# Mutating a nanobody against a HicB-like antitoxin domain protein

The surface this nanobody covers combines an exposed proline and phenylalanine on a helical stretch with neighbouring loops and a rim of charged side chains. It belongs to a HicB-like antitoxin domain-containing protein from the Parcubacteria group. All structures and effects described here are model predictions, with no experimental test behind them.

Target: MFNLFKKDEIIPEILITYKWRCPDEIEVSIKSSEDGGYIAYINNLPGCITQAENGEELFEMIHDSIYTYLEVPRRYQPFMPTYFPPEDLRQQLNIKIPEKYLKDKFVLQRTQ

Starting nanobody: EVQLVESGGGLVQAGGSLRLSCVASGIDVRYTGLAWYRQPPGNERDWVATIGPINIAYADSVKGRFTVSRDNAKNTLYLQMNSLEPEDTATYYCWDSDDDIWGQGTLVTVSS

The two are predicted to dock like this:
């Protein structure tokens, strides 16, 4: 059969390949922007940069930028691992990112 | 031990609604990529929707009619199905991609 357009499937072998592209951890550098938001650099994925208005949005955008950088199709993205910030940062994300995270690199641990 | 148990299936007329539940144990639904699949009678399993910790994806055939959600306190995944059509008749399964565990399924029959 010549029809090759069966695109709605989640194929386990392909899913595993995308999971293996995801690093065991990511290193992030965060800077304040002049407009009151944040810019994040994903240091171990060269050129992977994102920005957001607040910390909670920033971590959502970090994941979006990682999956885009790794060329993970949208239907596979919910299966990909998540990278958690340190617990004290998580408790403050909806307010402001603490200054200590703006001066140093830090590591987000992958869930699975 | 990971276990997934679906419920909420039944007989419904075209245009009706149903909500399916998938109760999980041995995993935390907040941090696990989980999917809904369906198997029409005499056919193969088709992907329906996936929910991850930060994003959701839907098959084109259900987009706009089906909504995935979860209740973290009950460790439960939901599939809200609206505007049901006879083509939606299937056994519906939830799937834990990380552990490759399937539920037993719940039958949905949509009559004309």
């Amino acid at each position: 059969m010549f029809n090759l357009f069966k695109k709605d499937e989640i194929i386990p072998e392909i899913l595993i390949t995308y999971k293996w592209r995801c690093p065991d951890e990511i290193e992030v550098s965060i800077k304040s922007s002049e407009d009151g938001g944040y810019i994040a650099y994903i240091n171990n994925l060269p050129g992977c940069i994102t920005q957001a208005e607040n910390g909670e949005e920033l971590f959502e955008m970090i994941h979006d930028s990682i999956y885009t950088y790794l060329e993970v199709p949208r239907r596979y993205q919910p299966f990909m691992p998540t990278y958690f910030p340190p617990e004290d940062l998580r408790q403050q994300l909806n307010i402001k990112i603490p200054e200590k995270y703006l001066k140093d690199k830090f590591v987000l641990q992958r869930t699975q | 031990e990971v276990q997934l148990v679906e419920s909420g299936g039944g007989l419904v007329q075209a245009g009706g609604s149903l909500r399916l539940s998938c109760v999980a144990s041995g995993i935390d639904v907040r941090y696990t990529g989980l999917a809904w699949y369906r198997q029409p009678p005499g056919n193969e399993r088709d992907w329906v929707a996936t929910i991850g910790p930060i994003n959701i994806a839907y098959a084109d055939s259900v987009k706009g009619r089906f909504t995935v959600s979860r209740d973290n306190a009950k460790n439960t995944l939901y599939l809200q199905m609206n505007s049901l059509e006879p083509e939606d008749t299937a056994t519906y399964y939830c799937w834990d991609s990380d552990d490759d565990i399937w539920g037993q399924g719940t039958l949905v029959t949509v009559s004309s």

Residues are numbered sequentially along each chain, not by an antibody scheme, and every mutation is in the binder. In the starting model, binder A35, T50, W95 and S97 gather around target F79, while T50, N55 and A57 meet target P78. The framework residue W47 lies against target D8, I10 and R75. Each mutant is built from and compared with the reference, the best design so far, which is initially the starting nanobody.

## Y31F/D98S

Y31F/D98S gives a predicted loss. In the reference, Y31 in CDR1 rests against target F84, and D98 in CDR3 forms a salt bridge with target K19 and touches Q112. The mutant gives up a hydroxyl and a negative charge, and it has no reliable placement on the target. Either change could be responsible, and neither is kept.

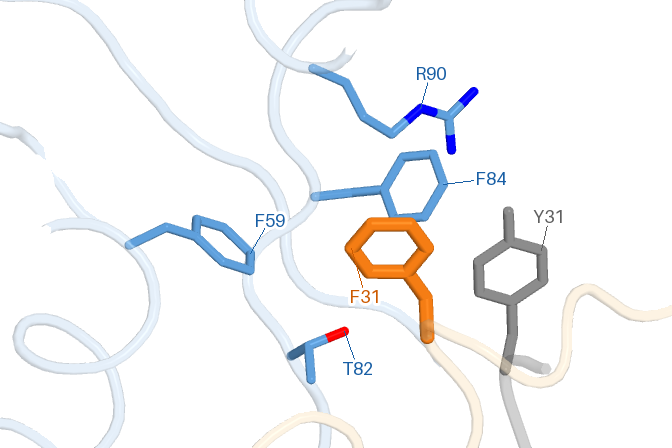
Y31F near target F59, T82 and F84, with the old side chain in gray, the new one in orange and target residues in blue. These views use one predicted model apiece and draw its polar contacts as dashes; the description keeps to bonds found in a majority of the models.

## I56F/D98S

With I56F/D98S, the prediction is essentially unchanged, so the reference stays. F56 in CDR2 only grazes target P78, as isoleucine does. S98 loses the salt bridge and keeps faint contact with target K19 and Q112. The charge pair therefore looks dispensable here, which casts suspicion on Y31F in the previous mutant.

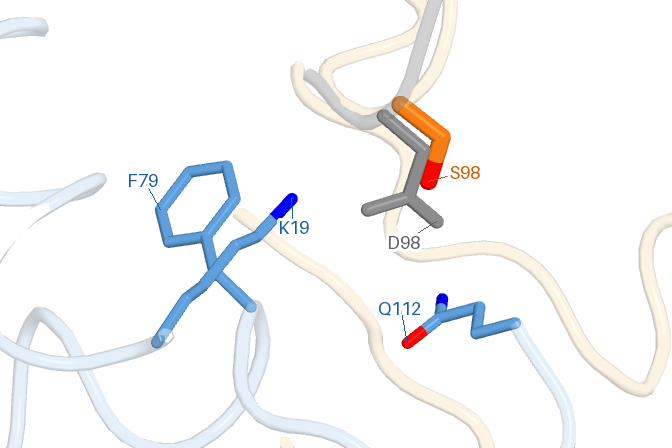
D98S with target K19, F79 and Q112.

## G33L/T50W

A predicted loss follows from G33L/T50W, and the pair is dropped. G33 in CDR1 sits at the edge of target P78, while T50 in CDR2 contacts both P78 and F79. The mutant cannot be positioned with confidence. Two much larger side chains may overfill the space around these target rings.

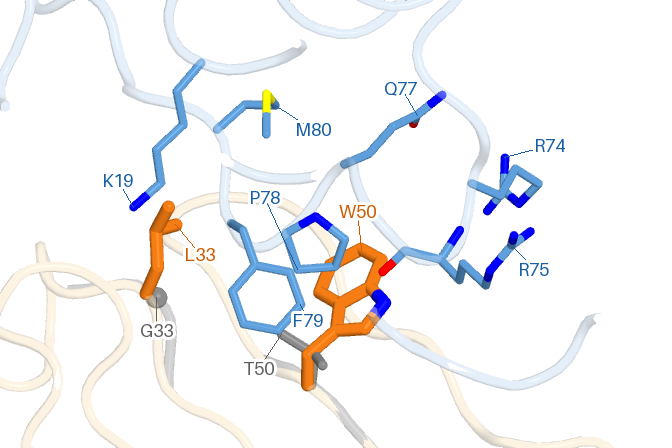
T50W and G33L, laid onto the reference pose, near target R75, P78 and F79.

## G52R/A57L

G52R/A57L also comes out as a predicted loss, leaving the reference in place. Within CDR2, G52 brushes target P78 and A57 fits against R75 and P78. No dependable complex emerges for the mutant. Added bulk is a plausible cause at either site, and replacing glycine also restricts the backbone shapes available to the loop.

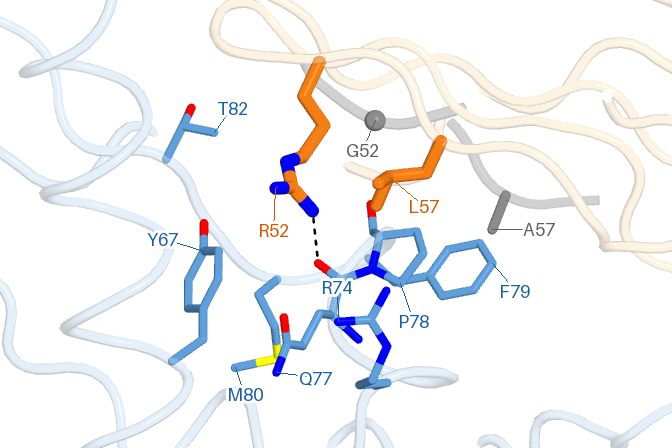
G52R and A57L beside target R74, Q77 and P78.

## N55M/S97W

For N55M/S97W the result is a predicted loss, and both mutations are set aside. N55 in CDR2 lies along target Q77 and P78, and S97 in CDR3 sits against F79. Tryptophan can stack with phenylalanine when it has room, but the mutant's uncertain placement suggests that room may be lacking. A contribution from M55 cannot be excluded.

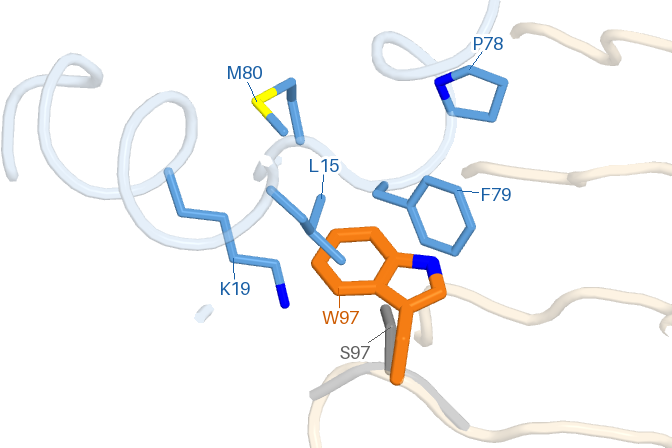
S97W, laid onto the reference pose, near target L15, K19 and F79.

## G52W/A57Y

The aromatic pair G52W/A57Y brings a predicted loss and is not retained. The light contact of G52 with target P78, and the fit of A57 against R75 and P78, give way to an unresolved binding mode. Different chemistry at the same two positions fares like G52R/A57L, so size or loop shape may matter more than charge.

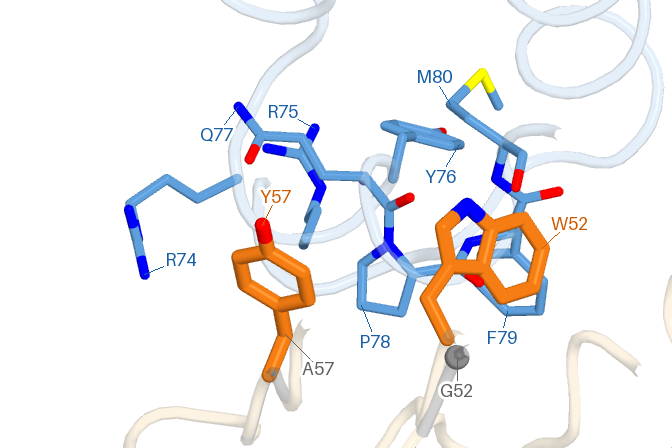
G52W and A57Y, laid onto the reference pose, near target R74, R75, Q77 and P78.

## Y31N/T50I

Y31N/T50I registers as a predicted loss, so the starting design remains the reference. Asparagine removes the ring that meets target F84, and isoleucine trades the hydroxyl of T50 for extra hydrocarbon beside P78 and F79. Although that trade looks suited to a nonpolar patch, the mutant finds no convincing orientation. The two effects cannot be separated.

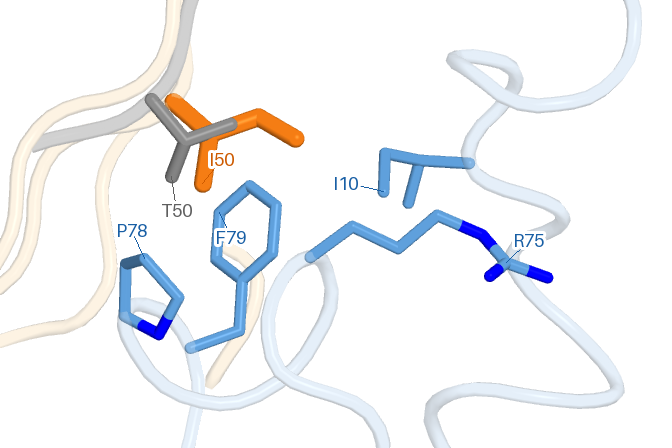
T50I among target I10, R75, P78 and F79.

## I54P/I56M

Neither a predicted gain nor a loss comes from I54P/I56M, and it is not carried forward. The binder shifts on the target. Where I54 in CDR2 meets only target H63, P54 also reaches D64, Y67 and Q77, while M56 stays marginal to P78. Binder Y31 picks up target F59, and binder P53 picks up F59 and H63. A broader set of contacts does not by itself improve the prediction.

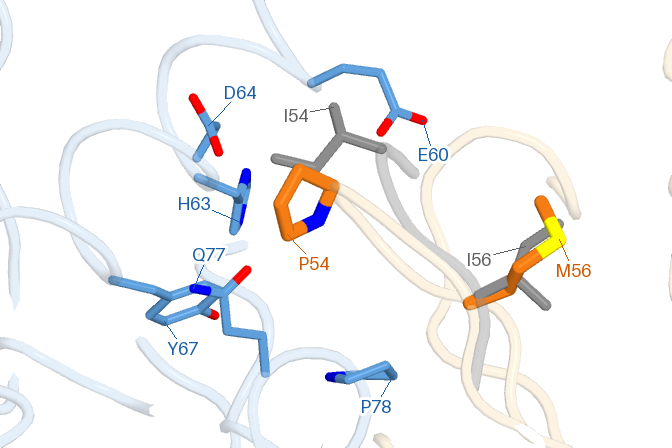
I54P and I56M near target H63, D64, Y67, Q77 and P78, with the old binder laid onto the new pose.

## I51V/P53R

I51V/P53R produces a predicted loss and is discarded. In CDR2, I51 skims target P78 and P53 rests on T82. The mutant's position on the target is poorly defined. Exchanging a rigid proline for a long, charged arginine is the more drastic change and may unsettle the loop, but valine is not tested alone.

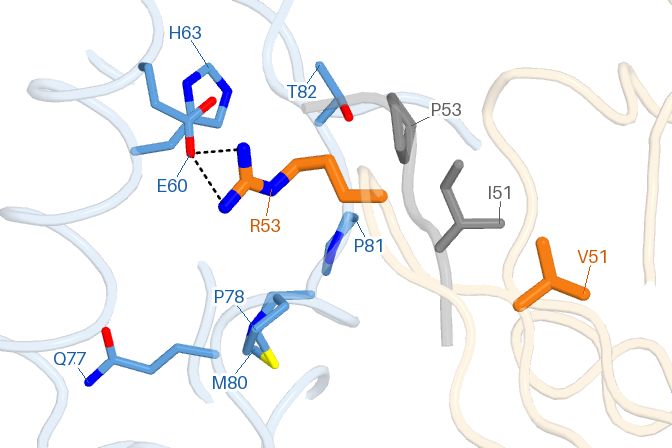
P53R and I51V near target H63, P78 and T82.

## L34I/N55T

L34I/N55T yields a large predicted gain and becomes the reference. Position 34 in CDR1 has no stable target contact with either side chain, and T55 touches target Q77 and P78 more lightly than asparagine does. Elsewhere, a backbone hydrogen bond appears between binder S61 and target D8. These contacts do not readily explain so large a gain. Both new residues are β-branched and might steady the binder's local conformation, but neither can be credited alone.

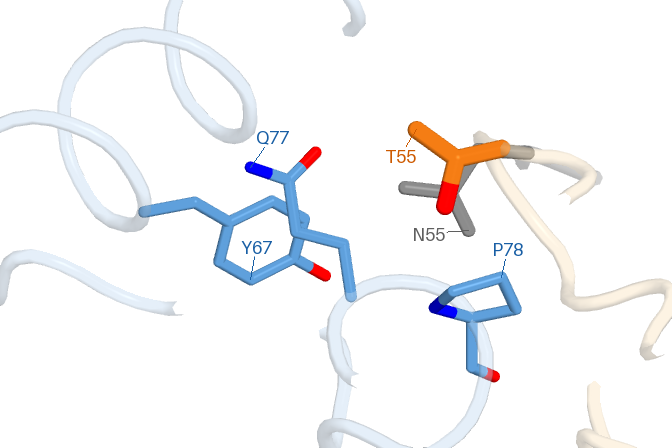
N55T beside target Y67, Q77 and P78.

## Y31I/G33E

Against the new reference, Y31I/G33E is a large predicted loss and is dropped. It removes the aromatic ring next to target F84 and puts a carboxylate where glycine borders P78. No trustworthy pose results. Placing a charge against a nonpolar patch is likely to be costly, and Y31 has so far been replaced only in mutants that lose ground.

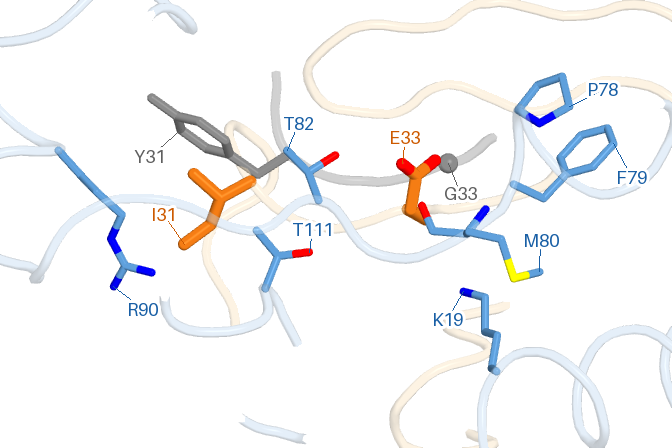
Y31I and G33E near target P78, F79 and T82.

## G52Y/P53T

A large predicted loss accompanies G52Y/P53T, so the reference holds. G52 and P53, which lie by target P78 and T82 respectively, are replaced together, and the model no longer settles on a complex. Glycine and proline have unusual backbone preferences, and this adjacent pair may define a turn that tyrosine and threonine cannot reproduce.

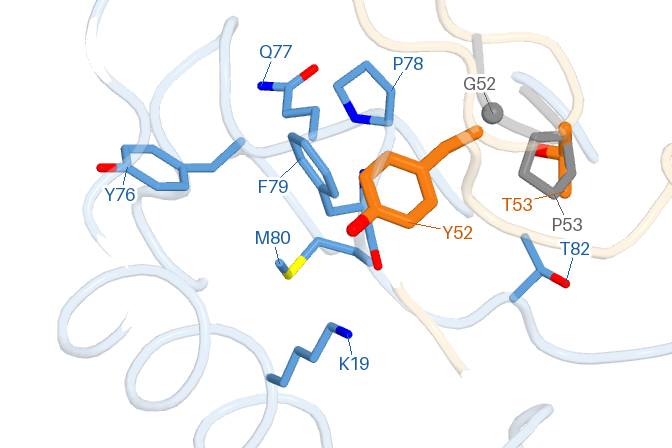
G52Y and P53T, laid onto the reference pose, near target P78, F79 and T82.

## T55M/D98N

T55M/D98N leaves the prediction about level and is not adopted. M55 extends from the light contact of threonine to lie against target H63, D64, Y67, Q77 and P78. N98 replaces the salt bridge with hydrogen bonds to target K19 and Q112. Binder Y31 gains a backbone hydrogen bond to target Q112, and binder D46 a salt bridge with target K6, while the bond from S61 to target D8 disappears.

Again, added contacts bring no net benefit. Since methionine is tolerated here, S97W becomes the likelier cause of the loss with N55M/S97W, although the backgrounds differ.

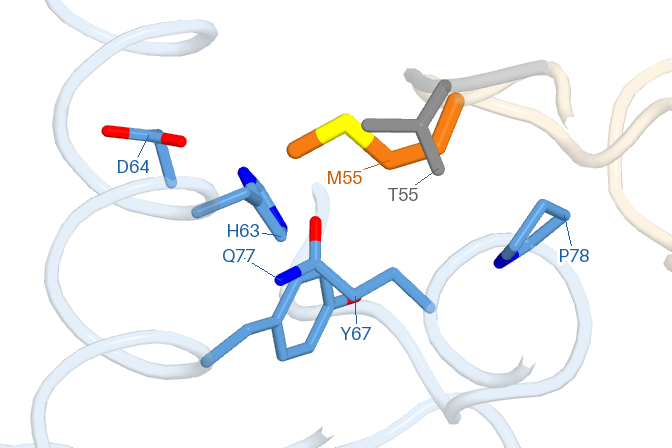
T55M with target H63, D64, Y67, Q77 and P78.

## G33A/I56A

The double alanine mutant G33A/I56A delivers a predicted gain and takes over as the reference. Whereas G33 only skirts target P78, the methyl group of A33 sits against F79. A56 remains peripheral to P78. Binder I54 now also meets target T82, and T55 closes in on P78, although the hydrogen bond from S61 to target D8 is lost.

A methyl group may fill a gap at position 33 that is too small for leucine or glutamate. Trimming position 56 may also let CDR2 settle, so the gain belongs to the pair.

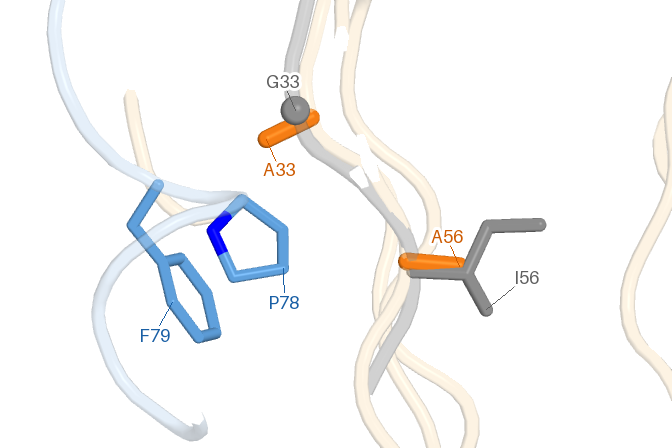
G33A and I56A beside target P78 and F79.

## I54H/A56I

I54H/A56I amounts to a large predicted loss, and the reference is kept. The pose moves, and H54 retains the contact with target H63 but not the one I54 makes with T82. The restored I56 still hardly reaches P78. A polar ring may suit position 54 less well than isoleucine or proline, but undoing I56A could also contribute.

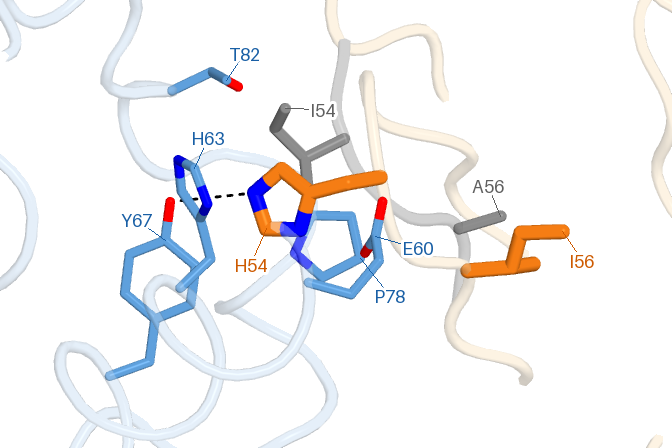
I54H and A56I near target H63, P78 and T82.

## A57P/A59R

Introducing A57P/A59R causes a large predicted loss, and neither mutation is kept. In the reference, A57 contacts target R75 and P78, and A59 lies against D8. Arginine could in principle pair with that aspartate, but the mutant has no well-defined pose in which to see this. Proline may distort the CDR2 strand, or arginine may be too long for the site.

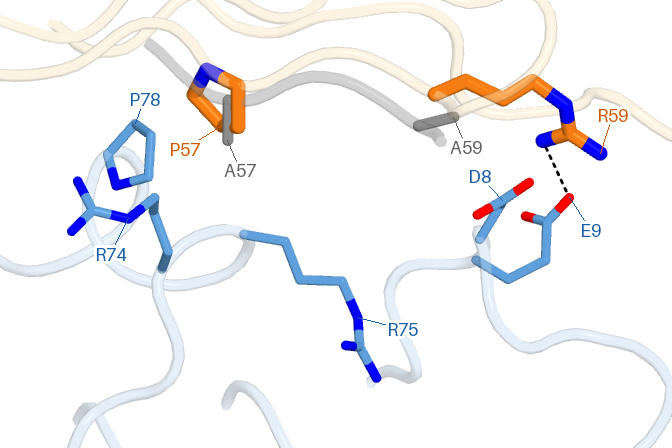
A57P and A59R near target D8, E9, R75 and P78.

## G52D/S97T

G52D/S97T results in a large predicted loss and is set aside. It adds a charge where G52 edges target P78 and a methyl group where S97 meets F79, and the binder's placement becomes unreliable. Every mutant that replaces either residue loses, consistent with tight space at both sites, though none changes them singly.

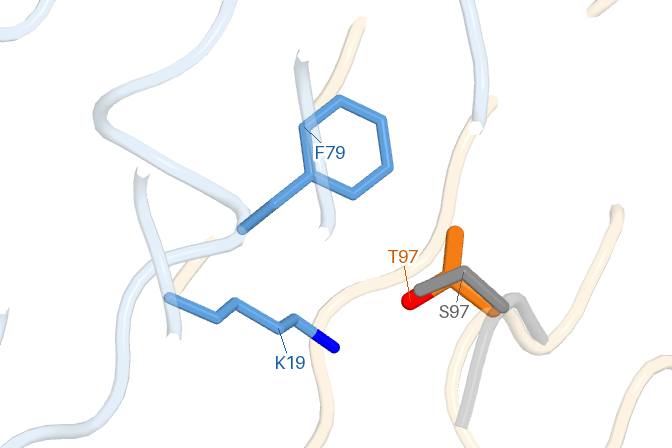
S97T, laid onto the reference pose, with target K19 and F79.

## The resulting design

The best design overall carries G33A/L34I/N55T/I56A. It shows a large predicted gain over the starting nanobody, and its interface is modelled with confidence.

Final nanobody: EVQLVESGGGLVQAGGSLRLSCVASGIDVRYTAIAWYRQPPGNERDWVATIGPITAAYADSVKGRFTVSRDNAKNTLYLQMNSLEPEDTATYYCWDSDDDIWGQGTLVTVSS

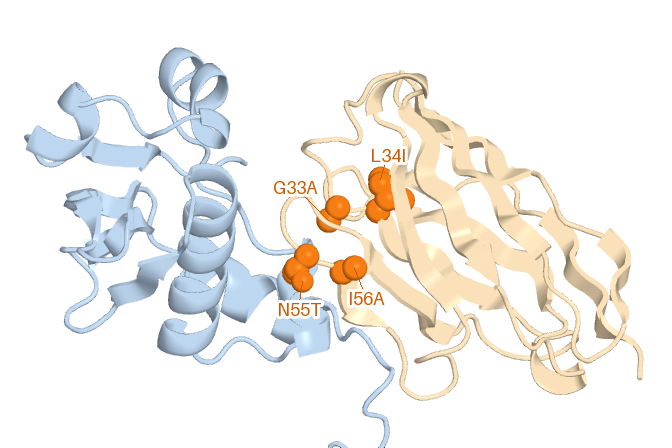
The whole final complex, with the target in pale blue, the binder in pale orange and side chains that differ from the start as orange spheres.

## What this target wants from a binder

The predictions favor a close fit of mostly small side chains around target P78 and F79. Binder A33, A35, T50 and S97 surround F79 together with the aromatic W95, while T50, T55 and A57 cover P78. Farther out, tyrosine at 31 meets target F84, proline at 53 meets T82, and the aliphatic I54 spans H63 and T82. Binder W47 covers target D8, I10 and R75, with A59 and a backbone hydrogen bond from D60 also engaging D8. A35, W47, D60 and W95 are never varied, so their importance is inferred from contacts alone.

The favored pairings are I34 with T55 and A33 with A56. The salt bridge from D98 to target K19 persists but appears optional, and wider contacts from positions 54 or 55 bring no net predicted gain in the mutants tried. Because all mutations come in pairs, single-position rules remain tentative. Within that limit, the predictions favor keeping Y31 and the G52–P53 pair, and avoiding anything larger than alanine at 33 and 57, threonine at 50 or serine at 97.